Student: The target is a bacterial manganese transport regulator: MTPSKENYLKVLLELSGGKEVHSSDVANALGVTRASVSCMMKRLRDEGYVVKEKYGAVSLTEKGLKEAANVKRRYNLLKLFFVRILGVDTATAAEDACRIEHIISPESISKIHERLNCI

The starting antibody Fv is: VH: EVQLLESGGGLVQPGGSLRLSCAASGFKFRYYQMSWVRQAPGKGLEWVSSIGLFGDEIYYADSVKGRFTISRDNSKNTLYLQMNSLRAEDTAVYYCARDDYDYFNPYNAFAVWGQGTTVTVSS VL: QAVLTQPASLSASPGASASLTCTLRSGINVGLHIIYWYQQKPGSPPQYLLRYASDSDKQQGSGVPSRFSGSKDASANAGILLISGLQSEDEADYYCMIWRNSKAVFGGGTKLTVL

Here is the predicted structure of the unmutated complex.
């Protein structure tokens, strides 16, 4: 899964908190053109991560939700680690977590989770 | 409007079994971690179990582990608690609770609660 | 030894402030935990009030008045729920909670009486 695909899936999950999500909402949230969103959404549909709903809405499949949830979990654990263990301010922690979430290994995330649970 | 409605409580003898259900409405159930929390008469709150979005990431309180089984059916928007080998100390009001919108984060608040269902275990 | 200890009861006058403590067991550092607070009125389910980890990492529950706030007392190894400008409807049971080892742990609760 590429970082770009992960960002789209994470944004779809974040926008889906009980609301219908359209491609324009994704474009606004990511700061990209509607053409870029349309291209990426086609790729995500072809790979089984999203489906097109009536009236142009987009929703996550089970596969898409699992991948989006995995990215969001890495973000949340990284942010908590930076704030609670390292004492980083919340804004900096959020920015760093957002950058690192795409590249951190499963082993490192597991160790971070263990450290947060042992407190 | 977000609602959680528990059912399946009742009177049961020690060693018996009950299955609790929690019907969810007004939100996308499959997107939330769900929990059971109980309260014995005149006592405080006790967390019982939690379950992740996909029916995985399941955790139990030590007091119920091996006797209770949490599960969910996302197609029916329903959370379950199968309670076996019931004991008198399991007598409580059982609440269904939904986390805040932040799945796979074990540090979430119990943001939405049902009204509870009463389980009484007595001879 | 209980993981979280709360006094059983506390009384305060209308308009005053109440400071509810949630003391963590020796060996569990309050500075490293998010402290969650819940209110429960008689005959009702609990309601989420707020969480507090630090001044830069806290959250007020939906619709919870700003007169409810969280803090920590590191020297006492305790989380604190401060209720200022007490009103009669604040009379309730108050529970603290932490997540530890992937399990939620509640305190025993404090009954707040507003006289």
């Amino acid at each position: 899964m590429t970082p770009s695909k992960e960002n789209y899936l994470k944004v779809l999950l974040e926008l889906s908190g009980g609301k219908e999500v359209h491609s324009s909402d994704v474009a606004n949230a990511l700061g990209v053109t509607r053409a870029s969103v349309s291209c990426m959404m086609k790729r995500l549909r072809d790979e089984g991560y999203v489906v097109k709903e009536k009236y142009g809405a987009v929703s996550l499949t089970e596969k898409g939700l699992k991948e989006a949830a995995n990215v969001k979990r890495r973000y949340n654990l990284l942010k908590l680690f930076f704030v609670r263990i390292l004492g980083v301010d919340t804004a900096t922690a959020a920015e760093d977590a957002c950058r690192i979430e795409h590249i951190i290994s499963p082993e490192s995330i597991s160790k971070i989770h263990e450290r947060l649970n042992c407190i | 409007e977000v609602q959680l409605l528990e059912s399946g409580g009742g009177l049961v003898q020690p060693g018996g079994s009950l299955r609790l259900s929690c019907a969810a409405s007004g939100f996308k159930f499959r997107y939330y971690q769900m929990s059971w929390v109980r309260q014995a008469p005149g006592k405080g709150l006790e967390w019982v179990s939690s379950i992740g979005l996909f029916g995985d990431e399941i955790y139990y309180a030590d007091s119920v582990k091996g006797r209770f089984t949490i599960s969910r059916d996302n197609s029916k928007n329903t959370l379950y608690l199968q309670m076996n080998s019931l004991r008198a100390e399991d007598t409580a009001v059982y609440y269904c609770a939904r986390d805040d919108y932040d799945y796979f984060n074990p540090y979430n608040a119990f943001a939405v609660w049902g009204q509870g269902t009463t389980v009484t275990v007595s001879s | 030894q209980a993981v979280l200890t709360q006094p059983a009861s506390l009384s305060a006058s209308p308009g005053a402030s109440a400071s509810l403590t949630c003391t963590l067991r020796s060996g569990i550092n309050v500075g490293l935990h998010i402290i969650y607070w819940y209110q429960q009125k008689p005959g009702s389910p609990p309601q989420y009030l707020l969480r507090y980890a630090s001044d830069s990492d806290k959250q007020q529950g939906s619709g919870v008045p700003s007169r409810f706030s969280g803090s920590k007392d590191a020297s006492a190894n305790a989380g604190i729920l401060l209720i200022s400008g007490l009103q009669s409807e604040d009379e309730a049971d108050y529970y603290c909670m932490i997540w530890r080892n992937s399990k939620a742990v509640f305190g025993g609760g404090t009954k707040l009486t507003v006289l």

Where do they meet?

Tutor: On a mostly helical surface. The heavy chain (HC) lies near target L13, L65 and L80, and the light chain (LC) near target R84 and I119. Numbering is sequential along each chain, and residues without a chain label are the target's. All structures and outcomes are computed, with no experimental confirmation.

Student: LC L32 packs against I119, and LC S102 hydrogen-bonds to N117. Is LC L32D+S102H a stronger or weaker binder than the start?

Tutor: Weaker, by prediction, so the start remains the parent, our best design so far. This candidate cannot be placed reliably, so its contacts offer no explanation.

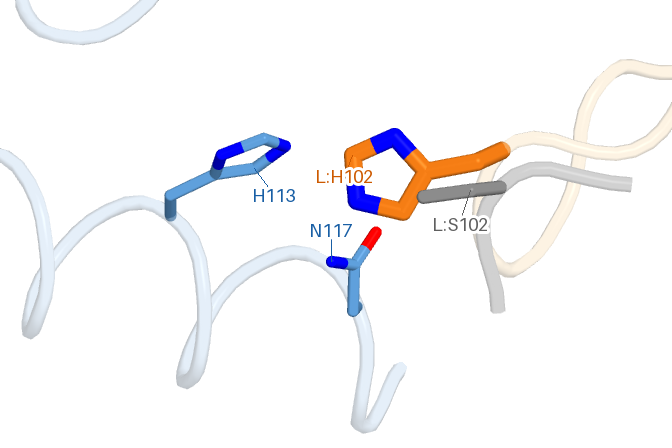
LC S102H near target H113 and N117, with the old side chain gray, the new one orange and target residues blue. Each close-up shows one of several predicted models, with close polar atoms joined by dashes; the description keeps to bonds found in a majority of the models.

Student: HC F104 rests on A69 and R73, HC Y107 on L80, and LC I34 on R84. What happens to binding with HC F104Y+Y107I plus LC I34Q?

Tutor: It is predicted to fall, and the parent stays. The pose is uncertain, and no single mutation can be blamed.

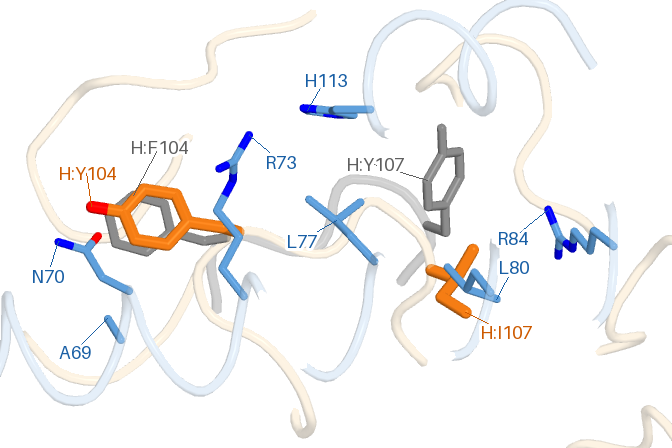
HC F104Y+Y107I with target A69, R73, L77 and L80.

Student: HC Y31 touches L13, S16 and L65, while HC Y103 touches A69. Does HC Y31R+Y103F weaken binding?

Tutor: Yes, in the prediction, so we drop it. No dependable pose emerges. Arginine may suit those leucines poorly, but its effect is not isolated.

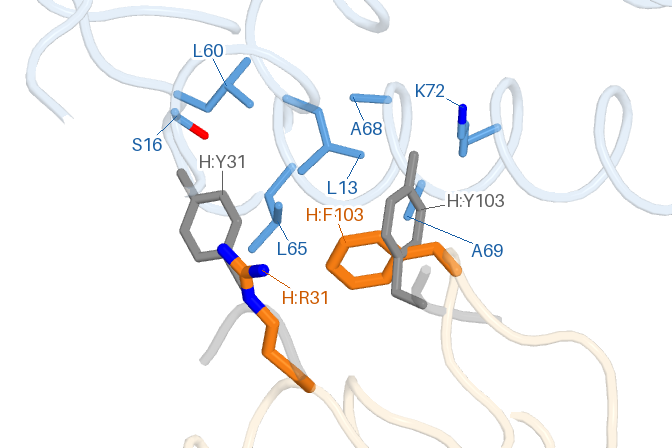
HC Y31R+Y103F with target L13, S16, L65 and A69.

Student: LC I34 lies against R84. Is LC I34D alone stronger or weaker than the parent?

Tutor: Stronger, as modelled, and it becomes the parent. The aspartate forms a salt bridge with R84, whose positive charge plausibly favors an acid over a hydrocarbon. Meanwhile, HC D102 loses its hydrogen bond to N76, and HC F104 leaves R73.

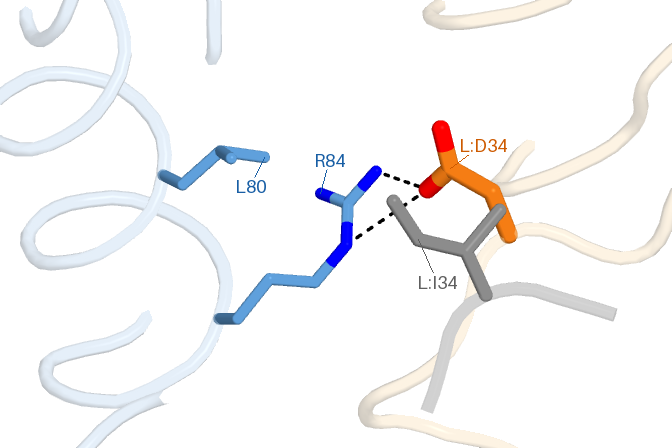
LC I34D beside target L80 and R84.

Student: HC N105 has a backbone hydrogen bond to N76. What does HC N105Y do to binding?

Tutor: Predicted binding rises, and we keep the mutation. The tyrosine only grazes R73, and HC R30 loses its salt bridge with E62, so these contacts do not explain the gain.

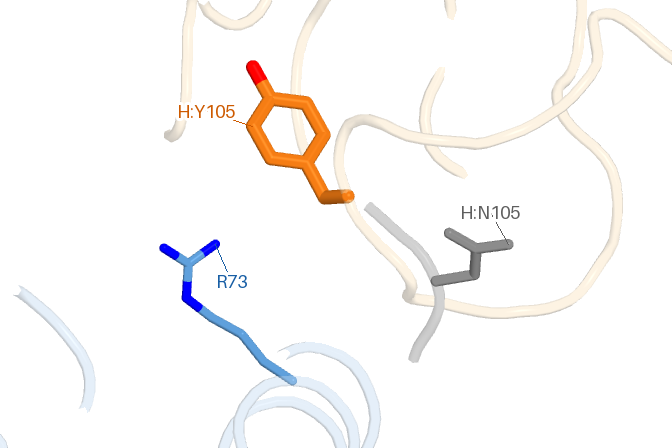
HC N105Y near target R73, with the old binder laid onto the new pose.

Student: HC Y107 packs against L80. Can you tell me whether HC Y107K makes a weaker binder?

Tutor: Yes, it is predicted weaker, so tyrosine stays. The lysine sits near K79, probably trading hydrophobic packing for repulsion between positive charges. HC Y101 also loses contact with L13 and E14, although HC R30 regains its salt bridge.

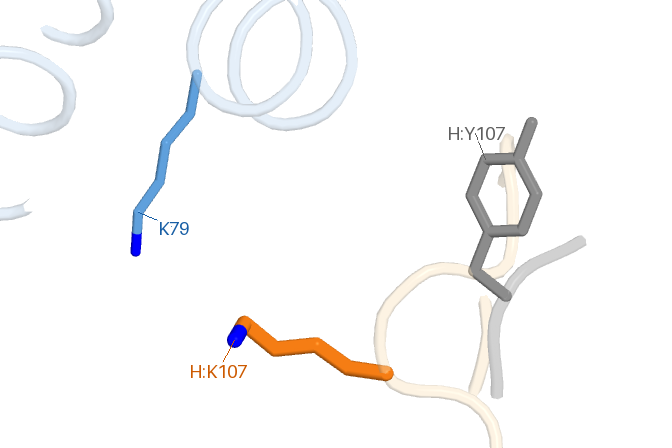
HC Y107K near target K79, with the old binder superimposed on the new pose.

Student: LC H33 rests on I119, while LC R100 just brushes I119 and LC N101 brushes N117. Is LC H33W+R100H+N101R stronger or weaker?

Tutor: Stronger, by prediction, and all three carry forward. LC W33 spans R84 and I119, and LC H100 hydrogen-bonds to the I119 backbone. LC R101 bonds to the backbones of N117 and C118 and packs against N117 and I119. Larger side chains may help enclose this end of the target.

Elsewhere, HC E57 meets R73, LC D57 forms a salt bridge with K79, and LC S102 bonds to H113. LC L32 leaves I119, and LC D34 loses its salt bridge.

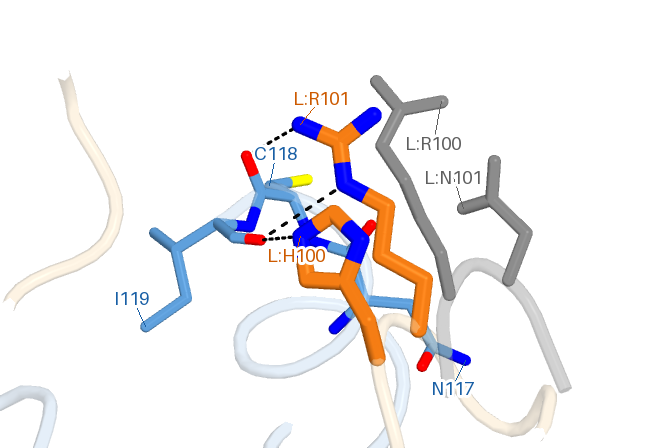
LC R100H+N101R with target N117, C118 and I119.

Student: Given those contacts from N117 to I119, what happens on reverting only LC R101N?

Tutor: Binding is expected to drop, so arginine stays. Asparagine still touches N117 but loses the backbone bonds and I119. This isolates a contribution from arginine, probably through its reach and multiple hydrogen-bond donors.

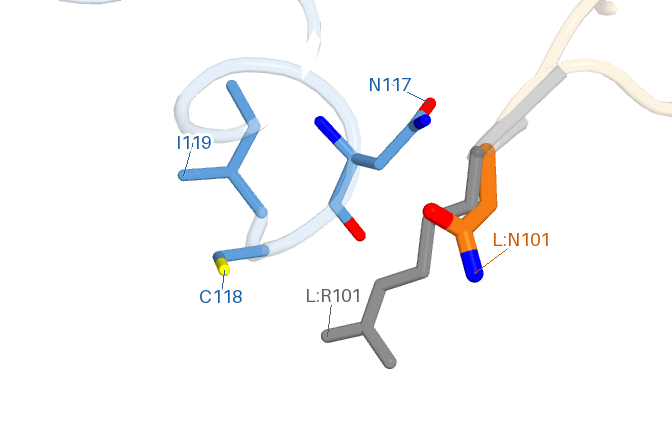
LC R101N with target N117, C118 and I119.

Student: HC Y101 bonds to the L13 backbone and contacts L13, E14, S16 and G17. HC Y107 covers L80, and LC D57 pairs with K79. Is HC Y101V+Y107N plus LC D57H weaker?

Tutor: Not weaker, just about equivalent in the prediction, and the parent stays. HC V101 skims K72, HC N107 has no lasting contact, and LC H57 rests on T90. The contacts do not explain why so much can be lost without a net cost.

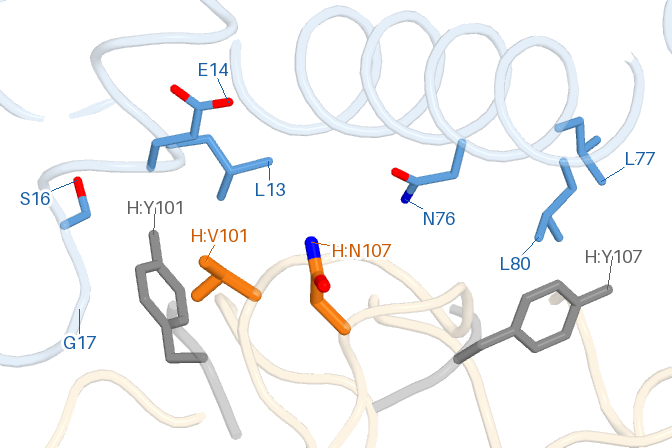
HC Y101V+Y107N with target L13, E14, S16, G17 and L80.

Student: The parent still has HC Y101 on that patch from L13 to G17, and LC H100 bonded to the I119 backbone. Is HC Y101I plus LC H100R stronger or weaker?

Tutor: Stronger, as computed, making it the new parent. HC I101 packs only against G17, while LC R100 keeps the backbone bond and adds packing with I119. HC Y31 gains L60, and HC P106 gains L77. The added packing may help, but neither mutation can take sole credit.

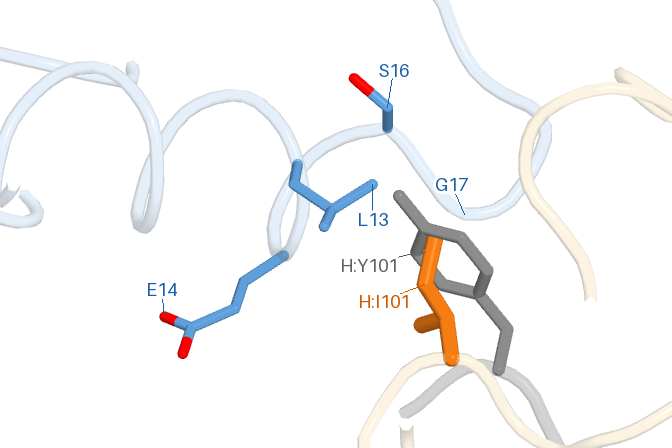
HC Y101I with target L13, E14, S16 and G17.

Student: LC W33 contacts both R84 and I119. What happens to binding with LC W33F?

Tutor: It is predicted to go down, so tryptophan stays. Phenylalanine holds only I119, suggesting that the larger ring is better at spanning both. The LC D34 salt bridge returns, but that of LC D57 disappears, among other shifts.

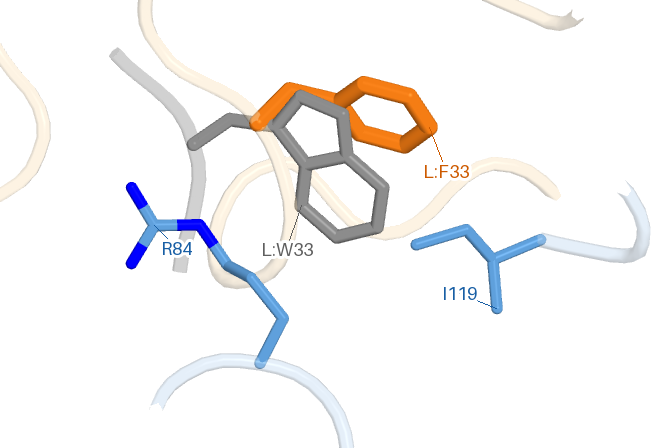
LC W33F with target R84 and I119.

Student: HC R30 bonds to the L60 backbone and touches L65. HC F54 lies on E62, L65 and K66, and HC P106 on L77. Does HC R30F+F54L+P106I weaken binding?

Tutor: Yes, as modelled, and the candidate is set aside. HC F30 keeps only L65, HC L54 loses E62, and HC I106 adds N76. HC Y105 also loses A69, R73 and its backbone bond to N76. Any of these changes could contribute.

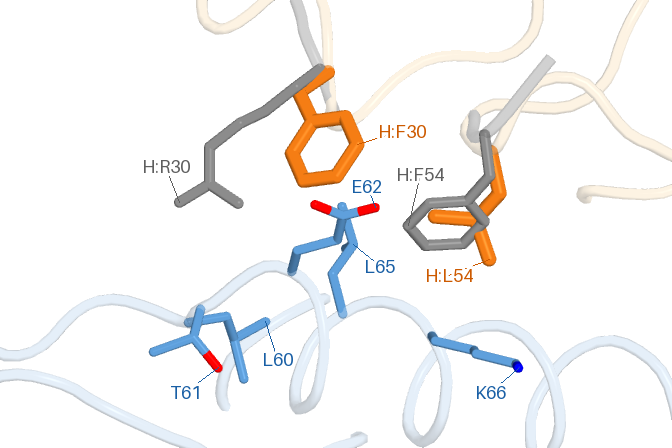
HC R30F+F54L with target L60, E62, L65 and K66.

Student: HC F104 hardly reaches N76, LC W33 spans R84 and I119, and LC R100 holds I119. Is HC F104Y plus LC W33F+R100H stronger or weaker?

Tutor: Weaker, by prediction, leaving the parent unchanged. HC Y104 remains marginal, LC F33 keeps only R84, and LC H100 just grazes I119. LC R101 and LC S102 lose contacts too, so a looser grip on the target's end is a plausible cause.

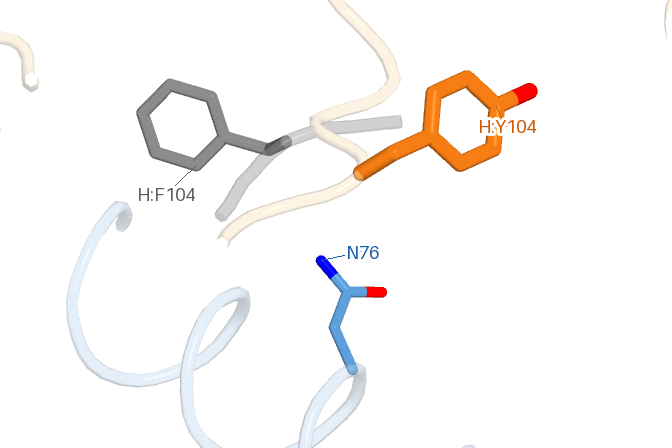
HC F104Y near target N76, with the old binder laid onto the new pose.

Student: LC W99 makes only glancing contact with R84. What happens with LC W99Y?

Tutor: Predicted binding stays about level, and we keep the parent. Tyrosine is just as peripheral, which may explain the tolerance, although some HC packing shifts.

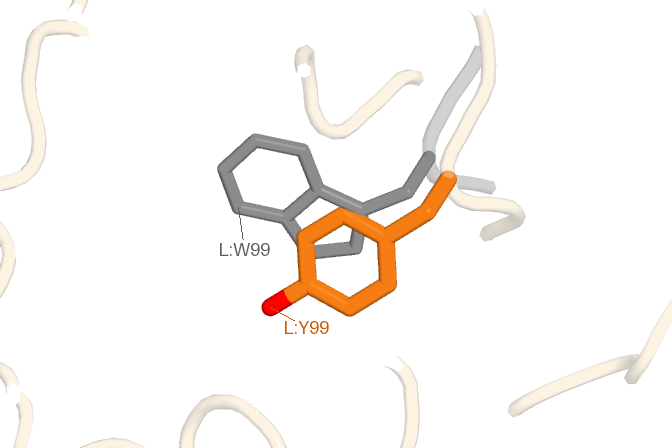
LC W99Y, with no target residue close enough to draw.

Student: Which candidate ranks best overall?

Tutor: The one carrying HC Y101I+N105Y plus LC H33W+I34D+N101R. It ranks far above the start, with a confidently predicted interface: VH: EVQLLESGGGLVQPGGSLRLSCAASGFKFRYYQMSWVRQAPGKGLEWVSSIGLFGDEIYYADSVKGRFTISRDNSKNTLYLQMNSLRAEDTAVYYCARDDIDYFYPYNAFAVWGQGTTVTVSS VL: QAVLTQPASLSASPGASASLTCTLRSGINVGLWDIYWYQQKPGSPPQYLLRYASDSDKQQGSGVPSRFSGSKDASANAGILLISGLQSEDEADYYCMIWRRSKAVFGGGTKLTVL

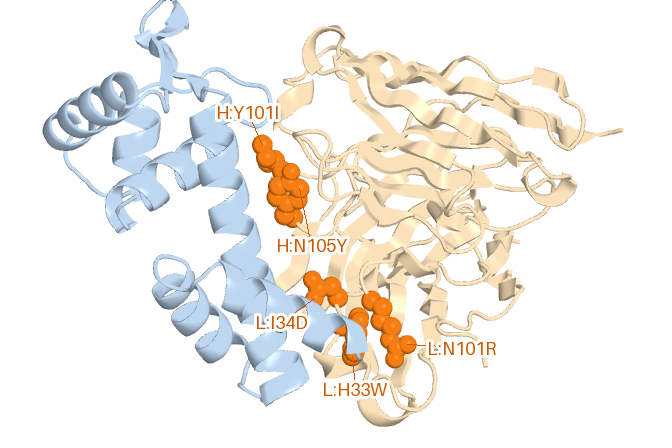
The final complex, with the target pale blue, the binder pale orange and side chains that differ from the start as orange spheres.

Student: What does this target want from a binder?

Tutor: The predictions favor a large aromatic at LC 33 spanning R84 and I119, and arginine at LC 101 reaching the target's terminal backbone, with LC R100 and LC S102 bonding alongside. Single mutations also favor tyrosine at HC 105, which ends up against A69 and R73, and aspartate at LC 34, although its salt bridge does not persist.

The best model also places aromatic HC Y31 and HC F54 around L65, HC P106 on L77 and HC Y107 on L80, with acidic HC E57 and LC D57 facing R73 and K79. The predictions argue against shrinking LC W33, shortening LC R101, or putting a positive charge at HC 107 beside K79.